One tryptophan stands out at the site studied here, on an ankyrin repeat protein from Bacillariophyta (the diatoms). The sequence may be a single domain of it.

Target sequence: MLKWARENGCPWNEWTCRGAAESGHLEILKWARENGCPWDESTCCCAAESGHFEMLKWAHENGCPWDERTCSCASEHGHLEILKWARENGCPWNSDTIIAAEGNGQIEILKWARDNGCPSYE

That tryptophan is W15. Around it lies a largely helical surface with many acids (E14, E22, E49, E76, D96), a few bases such as R18 and R69, and a small patch at I99, A100 and G103. The binder is a nanobody, a single antibody domain that grips with three loops, CDR1 to CDR3. Numbering runs sequentially along each chain.

Starting binder: QVQLQESGGGLVQAGGSLRLSCAASGGTIYFYDMAWFRQAPGKAREFAAGIGPREGGTDYEDSVKGRFTISRDNAKNTMYLQMNSLKPEDTAVYYCAAVRAYYYYIETDEREYKYWGKGTQVTVSS

Predicted starting complex, target first:
Amino acid sequence: MLKWARENGCPWNEWTCRGAAESGHLEILKWARENGCPWDESTCCCAAESGHFEMLKWAHENGCPWDERTCSCASEHGHLEILKWARENGCPWNSDTIIAAEGNGQIEILKWARDNGCPSYE
Amino acid sequence: QVQLQESGGGLVQAGGSLRLSCAASGGTIYFYDMAWFRQAPGKAREFAAGIGPREGGTDYEDSVKGRFTISRDNAKNTMYLQMNSLKPEDTAVYYCAAVRAYYYYIETDEREYKYWGKGTQVTVSS
């Protein structure tokens, strides 16, 4: 995402889709995508962070990329159902999921992640 | 939810030093862009210094480069601003701010920062 591009009157950038994902207003995200709004891993990550499960599902099913940050964001904020779903659908994870859970006191997530093979510290 | 509390402000003579701290609670700042913004009397709040997640890189507004050093101690969940060679122009309320980092760029736009401290006054006398 290029911050200066948004400031210079470019109405569509990854910030727009990320902002829609953060808000949980799925119809806004759909409208933005229909009108050519680009997206990247930050859209899925932000939806997971904010607990917007239906938003994350729609974004992923419609081609939004994701990486380990989706899992760590869900872990950070205690969204276990999102974390489970992301893993069931092939979202990568690494030790950041454990670090996020530990650093935020997410005990249920810690237990689940360890029981399900989340990598520990390298 | 991350909550931020600044400390270390005060009155100092020009040429002096202060170290500001921003202690975080309610969650880890390990994954966050952290920044100091400052607001001088009668002026808009402006970015002063930022630091990326983990052991991330730093960025500084030109007027403080070489004099201010931002750092973080992730084990203590705390960010610092070492301010050296202080000038009367550095007089401001200093705010600690944080946002989950989504990119490798340090966020400098205050509108993008989600969590804010209440601010700490720094006064530099001539």
């Amino acid at each position: 995402m290029l911050k200066w591009a948004r400031e210079n009157g470019c109405p569509w950038n990854e910030w727009t889709c990320r902002g829609a994902a953060e808000s949980g207003h799925l119809e806004i995200l759909k409208w933005a995508r229909e009108n050519g709004c680009p997206w990247d891993e930050s859209t899925c990550c932000c939806a997971a962070e904010s607990g917007h499960f239906e938003m994350l599902k729609w974004a992923h099913e419609n081609g939004c990329p994701w990486d380990e940050r989706t899992c760590s964001c869900a872990s950070e904020h205690g969204h276990l159902e999102i974390l489970k779903w992301a893993r069931e659908n092939g979202c990568p994870w690494n030790s950041d999921t454990i670090i996020a859970a530990e650093g935020n006191g997410q005990i249920e997530i810690l237990k689940w992640a360890r029981d399900n093979g989340c990598p520990s510290y390298e | 939810q991350v909550q931020l509390q600044e400390s270390g402000g005060g009155l100092v003579q020009a040429g002096g030093s202060l170290r500001l701290s921003c202690a975080a609670s309610g969650g880890t700042i390990y994954f966050y862009d952290m920044a100091w913004f400052r607001q001088a009397p009668g002026k808009a709040r402006e970015f002063a210094a930022g630091i990326g997640p983990r052991e991330g890189g730093t960025d500084y507004e030109d007027s403080v480069k070489g004099r201010f050093t931002i750092s973080r101690d992730n084990a203590k969940n705390t960010m610092y601003l070492q301010m050296n060679s202080l000038k009367p122009e550095d007089t401001a309320v200093y705010y600690c701010a944080a946002v989950r980092a989504y990119y490798y760029y340090i966020e400098t736009d205050e509108r993008e920062y989600k969590y804010w401290g209440k601010g700490t006054q720094v006064t530099v006398s001539s």

Both the structures and the verdicts on whether a substitution strengthens, weakens or preserves binding are computed, not measured. Each mutant is built on the running best, the strongest predicted design so far.

Problem: In CDR1, binder F31 packs against target D96, I99 and A100, while Y32 packs against E76 and hydrogen-bonds to it. What happens with F31T and Y32W together?

Solution: The mutant is expected to be a far weaker binder, so the start remains the running best. The model places neither new side chain reliably. Threonine is smaller than phenylalanine and has no ring, which may leave I99 poorly covered, but the pair cannot be split.

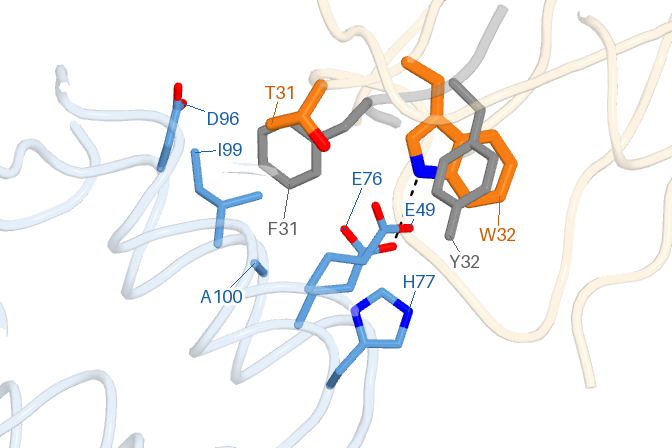
Close-up of F31T and Y32W, old side chains gray and new ones orange, with target residues E49, E76, H77, D96, I99 and A100 in blue. In every panel, a dashed line is a polar contact in that particular model; the discussion ignores those that don't recur across predictions.

Problem: F31Y keeps the ring at position 31 and adds a hydroxyl. Y103D, in CDR3, replaces a tyrosine that packs on S42 and hydrogen-bonds to D40 and S42. Does the pair help?

Solution: No; a far weaker binder is expected, and the running best stands. No trustworthy new contacts can be read for either residue. One plausible cause is the new negative charge at 103, close to target D40.

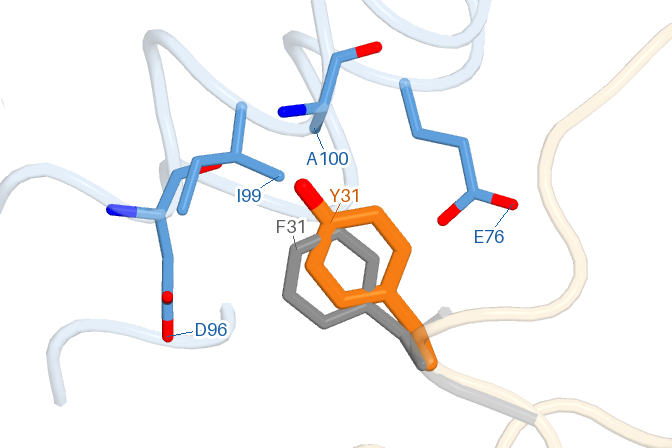
Close-up of F31Y, laid onto the earlier design's pose, with target residues E76, D96, I99 and A100.

Problem: Two more CDR3 positions change. Y104 has no steady contact with the target; E112 packs on W15 and forms a salt bridge with R18. What do Y104H and E112Q do?

Solution: This mutant is expected to be a stronger binder and becomes the running best, carrying both substitutions. H104 still makes no steady contact. Q112 exchanges the salt bridge for a hydrogen bond to R18, and binder K114 gains a salt bridge with E49. Removing a negative charge may suit such an acidic surface.

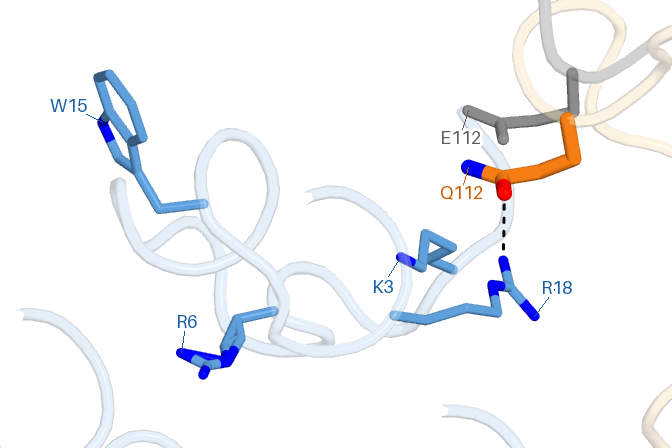
Close-up of E112Q with target residues K3, R6, W15 and R18.

Problem: F31I swaps the ring at 31 for a branched aliphatic chain, where F31 still packs on D96, I99 and A100. Y115F removes a hydroxyl from a CDR3 residue that only grazes H77. Is greasiness enough at 31?

Solution: The prediction is a far weaker binder, and nothing is carried forward. Neither new residue has a dependable placement. Isoleucine is hydrophobic but not aromatic, so the lost ring may matter, though Y115F could contribute.

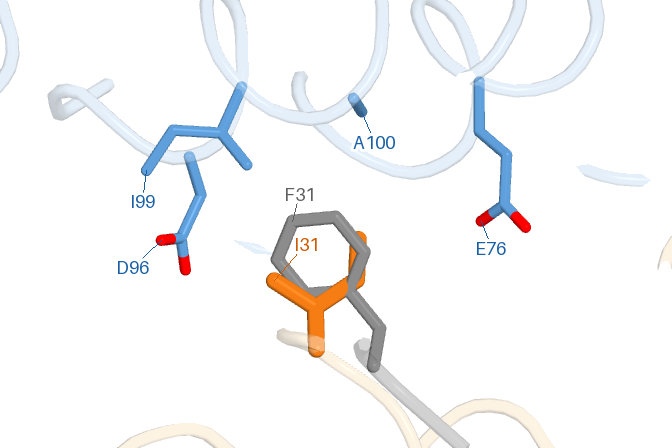
Close-up of F31I with target residues E76, D96, I99 and A100.

Problem: At the start of CDR1, G27 lightly touches G103 and N104. T28 packs on G103, and its backbone hydrogen-bonds to the G103 backbone and to N104. What if they become G27Y and T28I?

Solution: A stronger binder is expected, and both substitutions join the running best. Y27 now packs on E76, H77 and N104. I28 packs on G103 and N104 and keeps its backbone hydrogen bond to N104, though not the one to G103. K114 also packs on E22. The larger side chains probably cover more of the target.

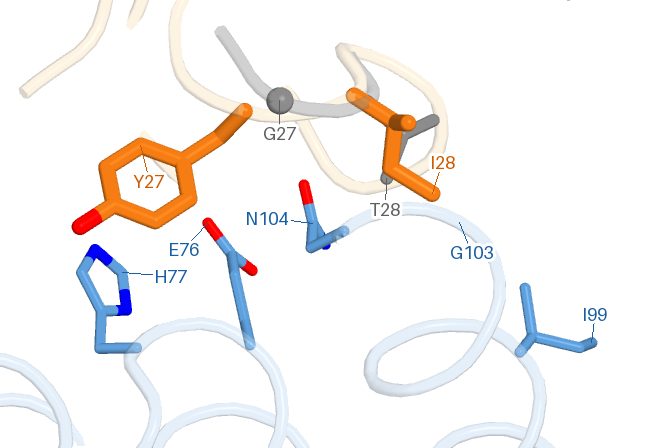
Close-up of T28I and G27Y with target residues E76, H77, I99, G103 and N104.

Problem: I28S puts a small polar residue where I28 packs on G103 and N104. Y32N removes the ring that packs on E76 and hydrogen-bonds to it. Can smaller polar groups serve?

Solution: This pair is expected to make a far weaker binder, and the running best is kept. The model offers no reliable contacts for S28 or N32. Both substitutions give up bulk, a likely but unseparated cause.

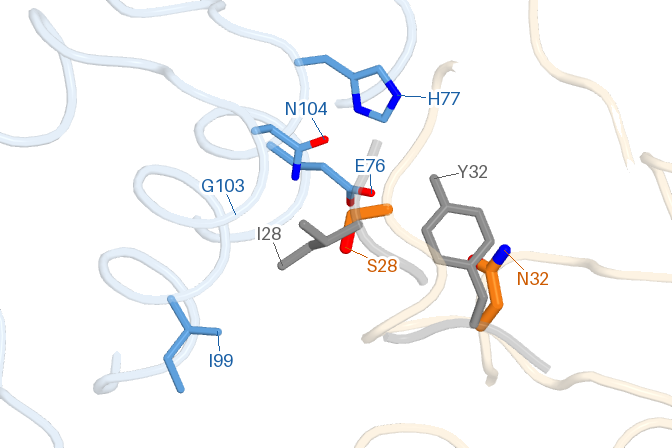
Close-up of I28S and Y32N with target residues E76, H77, I99, G103 and N104.

Problem: Y27E replaces the tyrosine packed on E76, H77 and N104 with an acid. Q112Y replaces the glutamine that packs on W15 and hydrogen-bonds to R18. Which way does this go?

Solution: It is expected to be a weaker binder, though not drastically so, and the running best is unchanged. E27 packs on H77 and hydrogen-bonds to it, but sits near E49 and E76, where like charges should repel. Y112 keeps W15 and loses R18. Elsewhere, Y32 loses its contacts with E76, I28 loses N104, and R100 packs on E76.

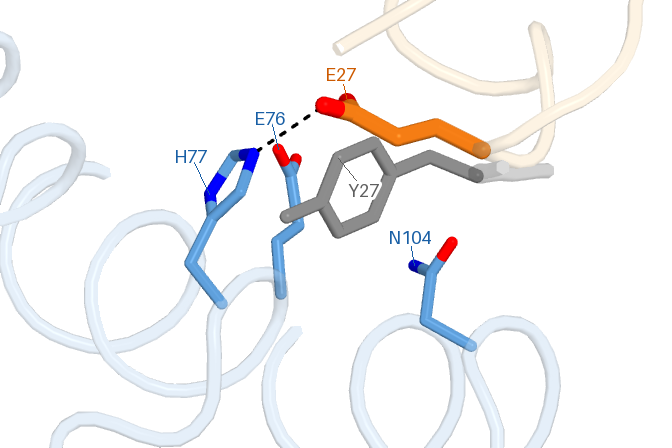
Close-up of Y27E with target residues E76, H77 and N104.

Problem: I28T restores the starting threonine in place of the isoleucine on G103 and N104. Y102N changes a CDR3 tyrosine that packs on R18, S42 and C45, hydrogen-bonds to E49, and reaches R69 through its backbone. What is the cost?

Solution: A far weaker binder is expected, so neither substitution is kept. No new contacts are modelled dependably. Asparagine cannot replace the broad aromatic face of Y102, a plausible source of much of the loss, but I28T changes too.

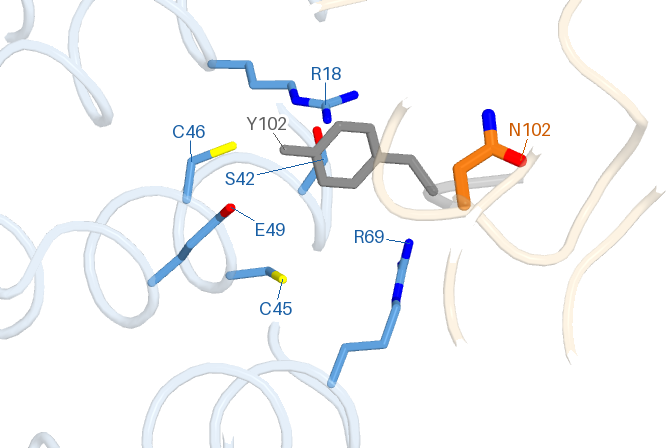
Close-up of Y102N with target residues R18, S42, C45, C46, E49 and R69.

Problem: Y27D places a short acid where Y27 packs on E76, H77 and N104. Y32S trims the tyrosine that packs on E76 and hydrogen-bonds to it. Does CDR1 tolerate both?

Solution: Apparently not: the mutant is expected to be a far weaker binder, and the running best holds. Neither replacement is placed with any certainty. Negative charge at 27 would again face E76, a likely penalty alongside the lost ring at 32.

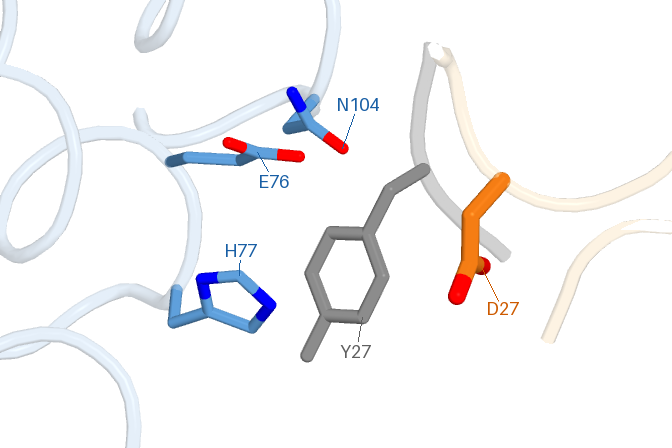
Close-up of Y27D with target residues E76, H77 and N104.

Problem: F31Y returns, now with K114R. F31 packs on D96, I99 and A100; K114 packs on E22 and forms salt bridges with E22 and E49. Arginine keeps the positive charge, so is the exchange harmless?

Solution: It is not; a far weaker binder is predicted and the running best stays. The contacts do not explain why, since neither new side chain is placed reliably. Preserved charge at 114 evidently does not rescue the pair.

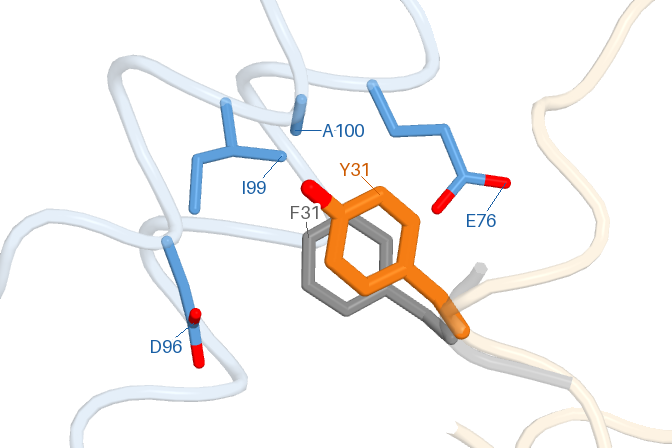
Close-up of F31Y, laid onto the earlier design's pose, with target residues E76, D96, I99 and A100.

Problem: I28S is tried again, this time with R100F. In CDR3, R100 hydrogen-bonds to S72, packs on C73 and forms a salt bridge with E76. Can a ring stand in for the charge?

Solution: The mutant is expected to be a far weaker binder, and the running best is retained. No trustworthy contacts emerge for S28 or F100. Phenylalanine cannot pair with E76 by charge, which may explain part of the drop.

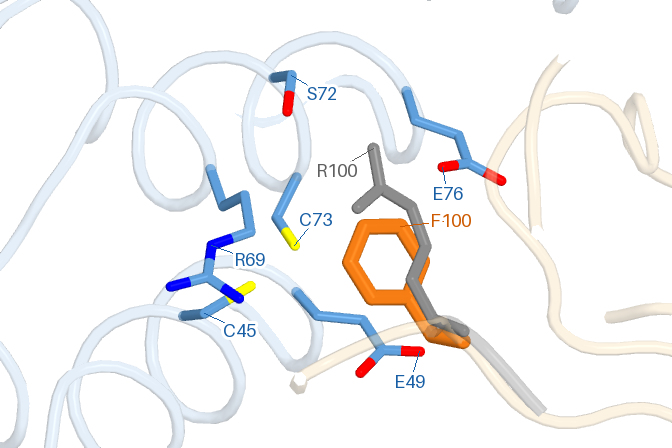
Close-up of R100F with target residues C45, E49, R69, S72, C73 and E76.

Problem: R100S keeps polarity but drops the charge that pairs with E76, along with the reach to S72 and C73. Q112D puts an acid where Q112 packs on W15 and hydrogen-bonds to R18. Is polarity sufficient?

Solution: Again a far weaker binder is expected, and neither substitution is adopted. Both new residues lack a dependable placement. Losing a positive charge and adding a negative one probably suits this acidic surface badly.

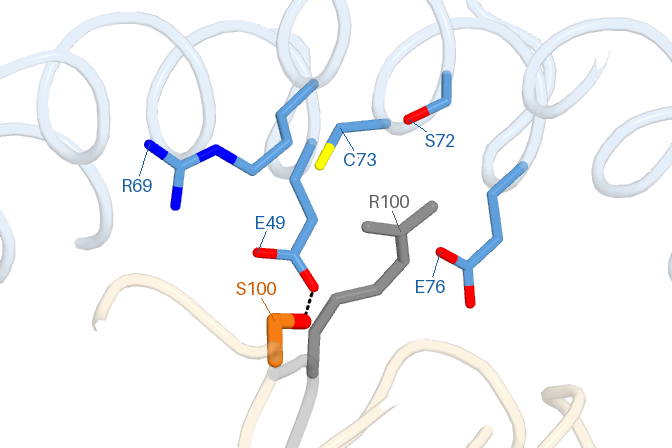
Close-up of R100S with target residues E49, R69, S72, C73 and E76.

Problem: Y27G strips away the side chain on E76, H77 and N104. D109V removes a CDR3 acid that only brushes W15. Does the interface miss them?

Solution: The mutant is expected to be an equally good binder, near enough, so the running best is not replaced. G27 merely grazes N104, V109 has no steady contact, I28 loses its packing on N104, and K114 loses E22. These losses do not explain an even result; removing the acid at 109 might compensate, but that is untested alone.

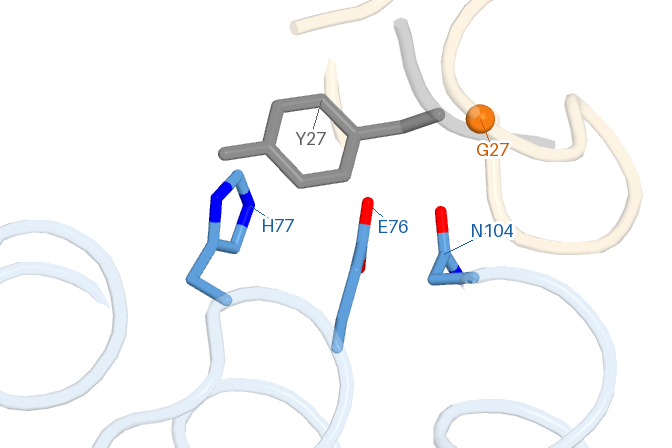
Close-up of Y27G with target residues E76, H77 and N104.

Problem: R54, in CDR2, forms a salt bridge with D96, and R54K keeps the charge on a different side chain. E107Q neutralizes a CDR3 residue with no steady contact. Is anything gained?

Solution: A stronger binder is expected, and both substitutions enter the running best. K54 retains the salt bridge with D96, and Q107 lightly touches W15. Such small changes hardly account for the gain; one fewer acid facing an acidic target may help.

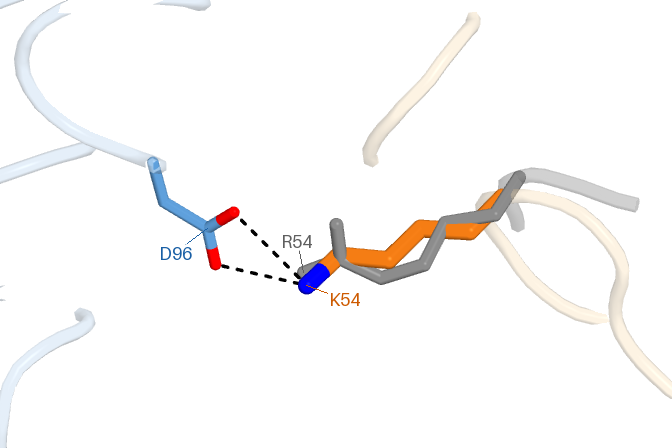
Close-up of R54K with target residue D96.

Problem: Y27G and I28T together bring back the starting pair in CDR1. Y27 packs on E76, H77 and N104 and hydrogen-bonds to H77; I28 packs on G103 and N104, with a backbone hydrogen bond to N104. What does reverting both do?

Solution: It is expected to give a far weaker binder, and the running best survives. G27 barely meets G103 and N104. T28 packs on G103 and regains the backbone hydrogen bond to it, but loses N104. The lost side-chain coverage is the likely cause.

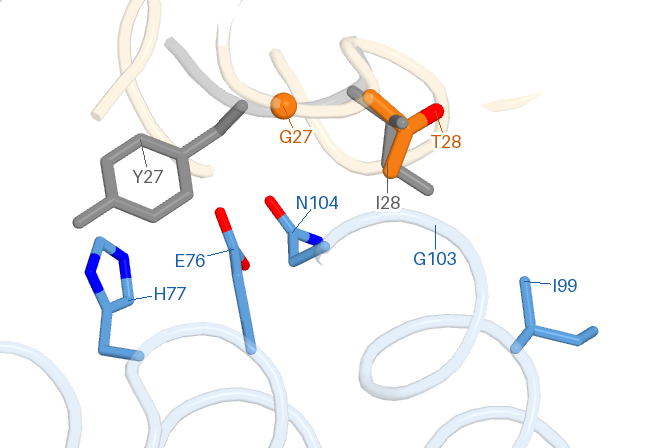
Close-up of I28T and Y27G with target residues E76, H77, I99, G103 and N104.

The overall best is therefore the mutant that added R54K and E107Q to Y104H, E112Q, G27Y and T28I. It is expected to be a far stronger binder than the start.

Final binder: QVQLQESGGGLVQAGGSLRLSCAASGYIIYFYDMAWFRQAPGKAREFAAGIGPKEGGTDYEDSVKGRFTISRDNAKNTMYLQMNSLKPEDTAVYYCAAVRAYYHYIQTDERQYKYWGKGTQVTVSS

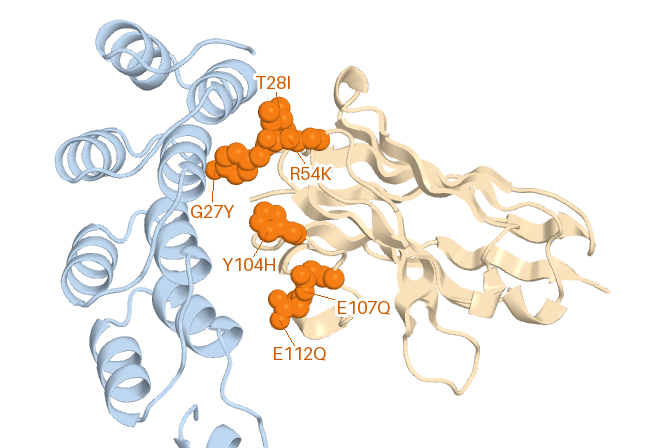
The whole final complex, target pale blue and binder pale orange, with side chains that differ from the start shown as orange spheres.

What the predictions favor is an aromatic, positively charged binder with few acids. In CDR1, keep F31 on D96, I99 and A100, and Y32 on E76: every replacement tried at either position accompanied a large predicted loss, though always with a partner. Bulky Y27 and I28 do well together over H77, G103 and N104; acids at 27 fare badly, while glycine there is tolerated in one pairing and not in another. In CDR3, Y102 and Y103 appear to want their rings, and R100 its charge beside S72 and E76, again judged only from paired changes. A positive charge at 54 suits D96, with lysine in the best design. K114 meets E22, and arginine is no proven substitute. At 112, neutral glutamine serves W15 and R18 best among the residues tried. Above all, avoid placing new negative charge near E49, E76 or D40, and avoid trimming the side chains that cover the helices.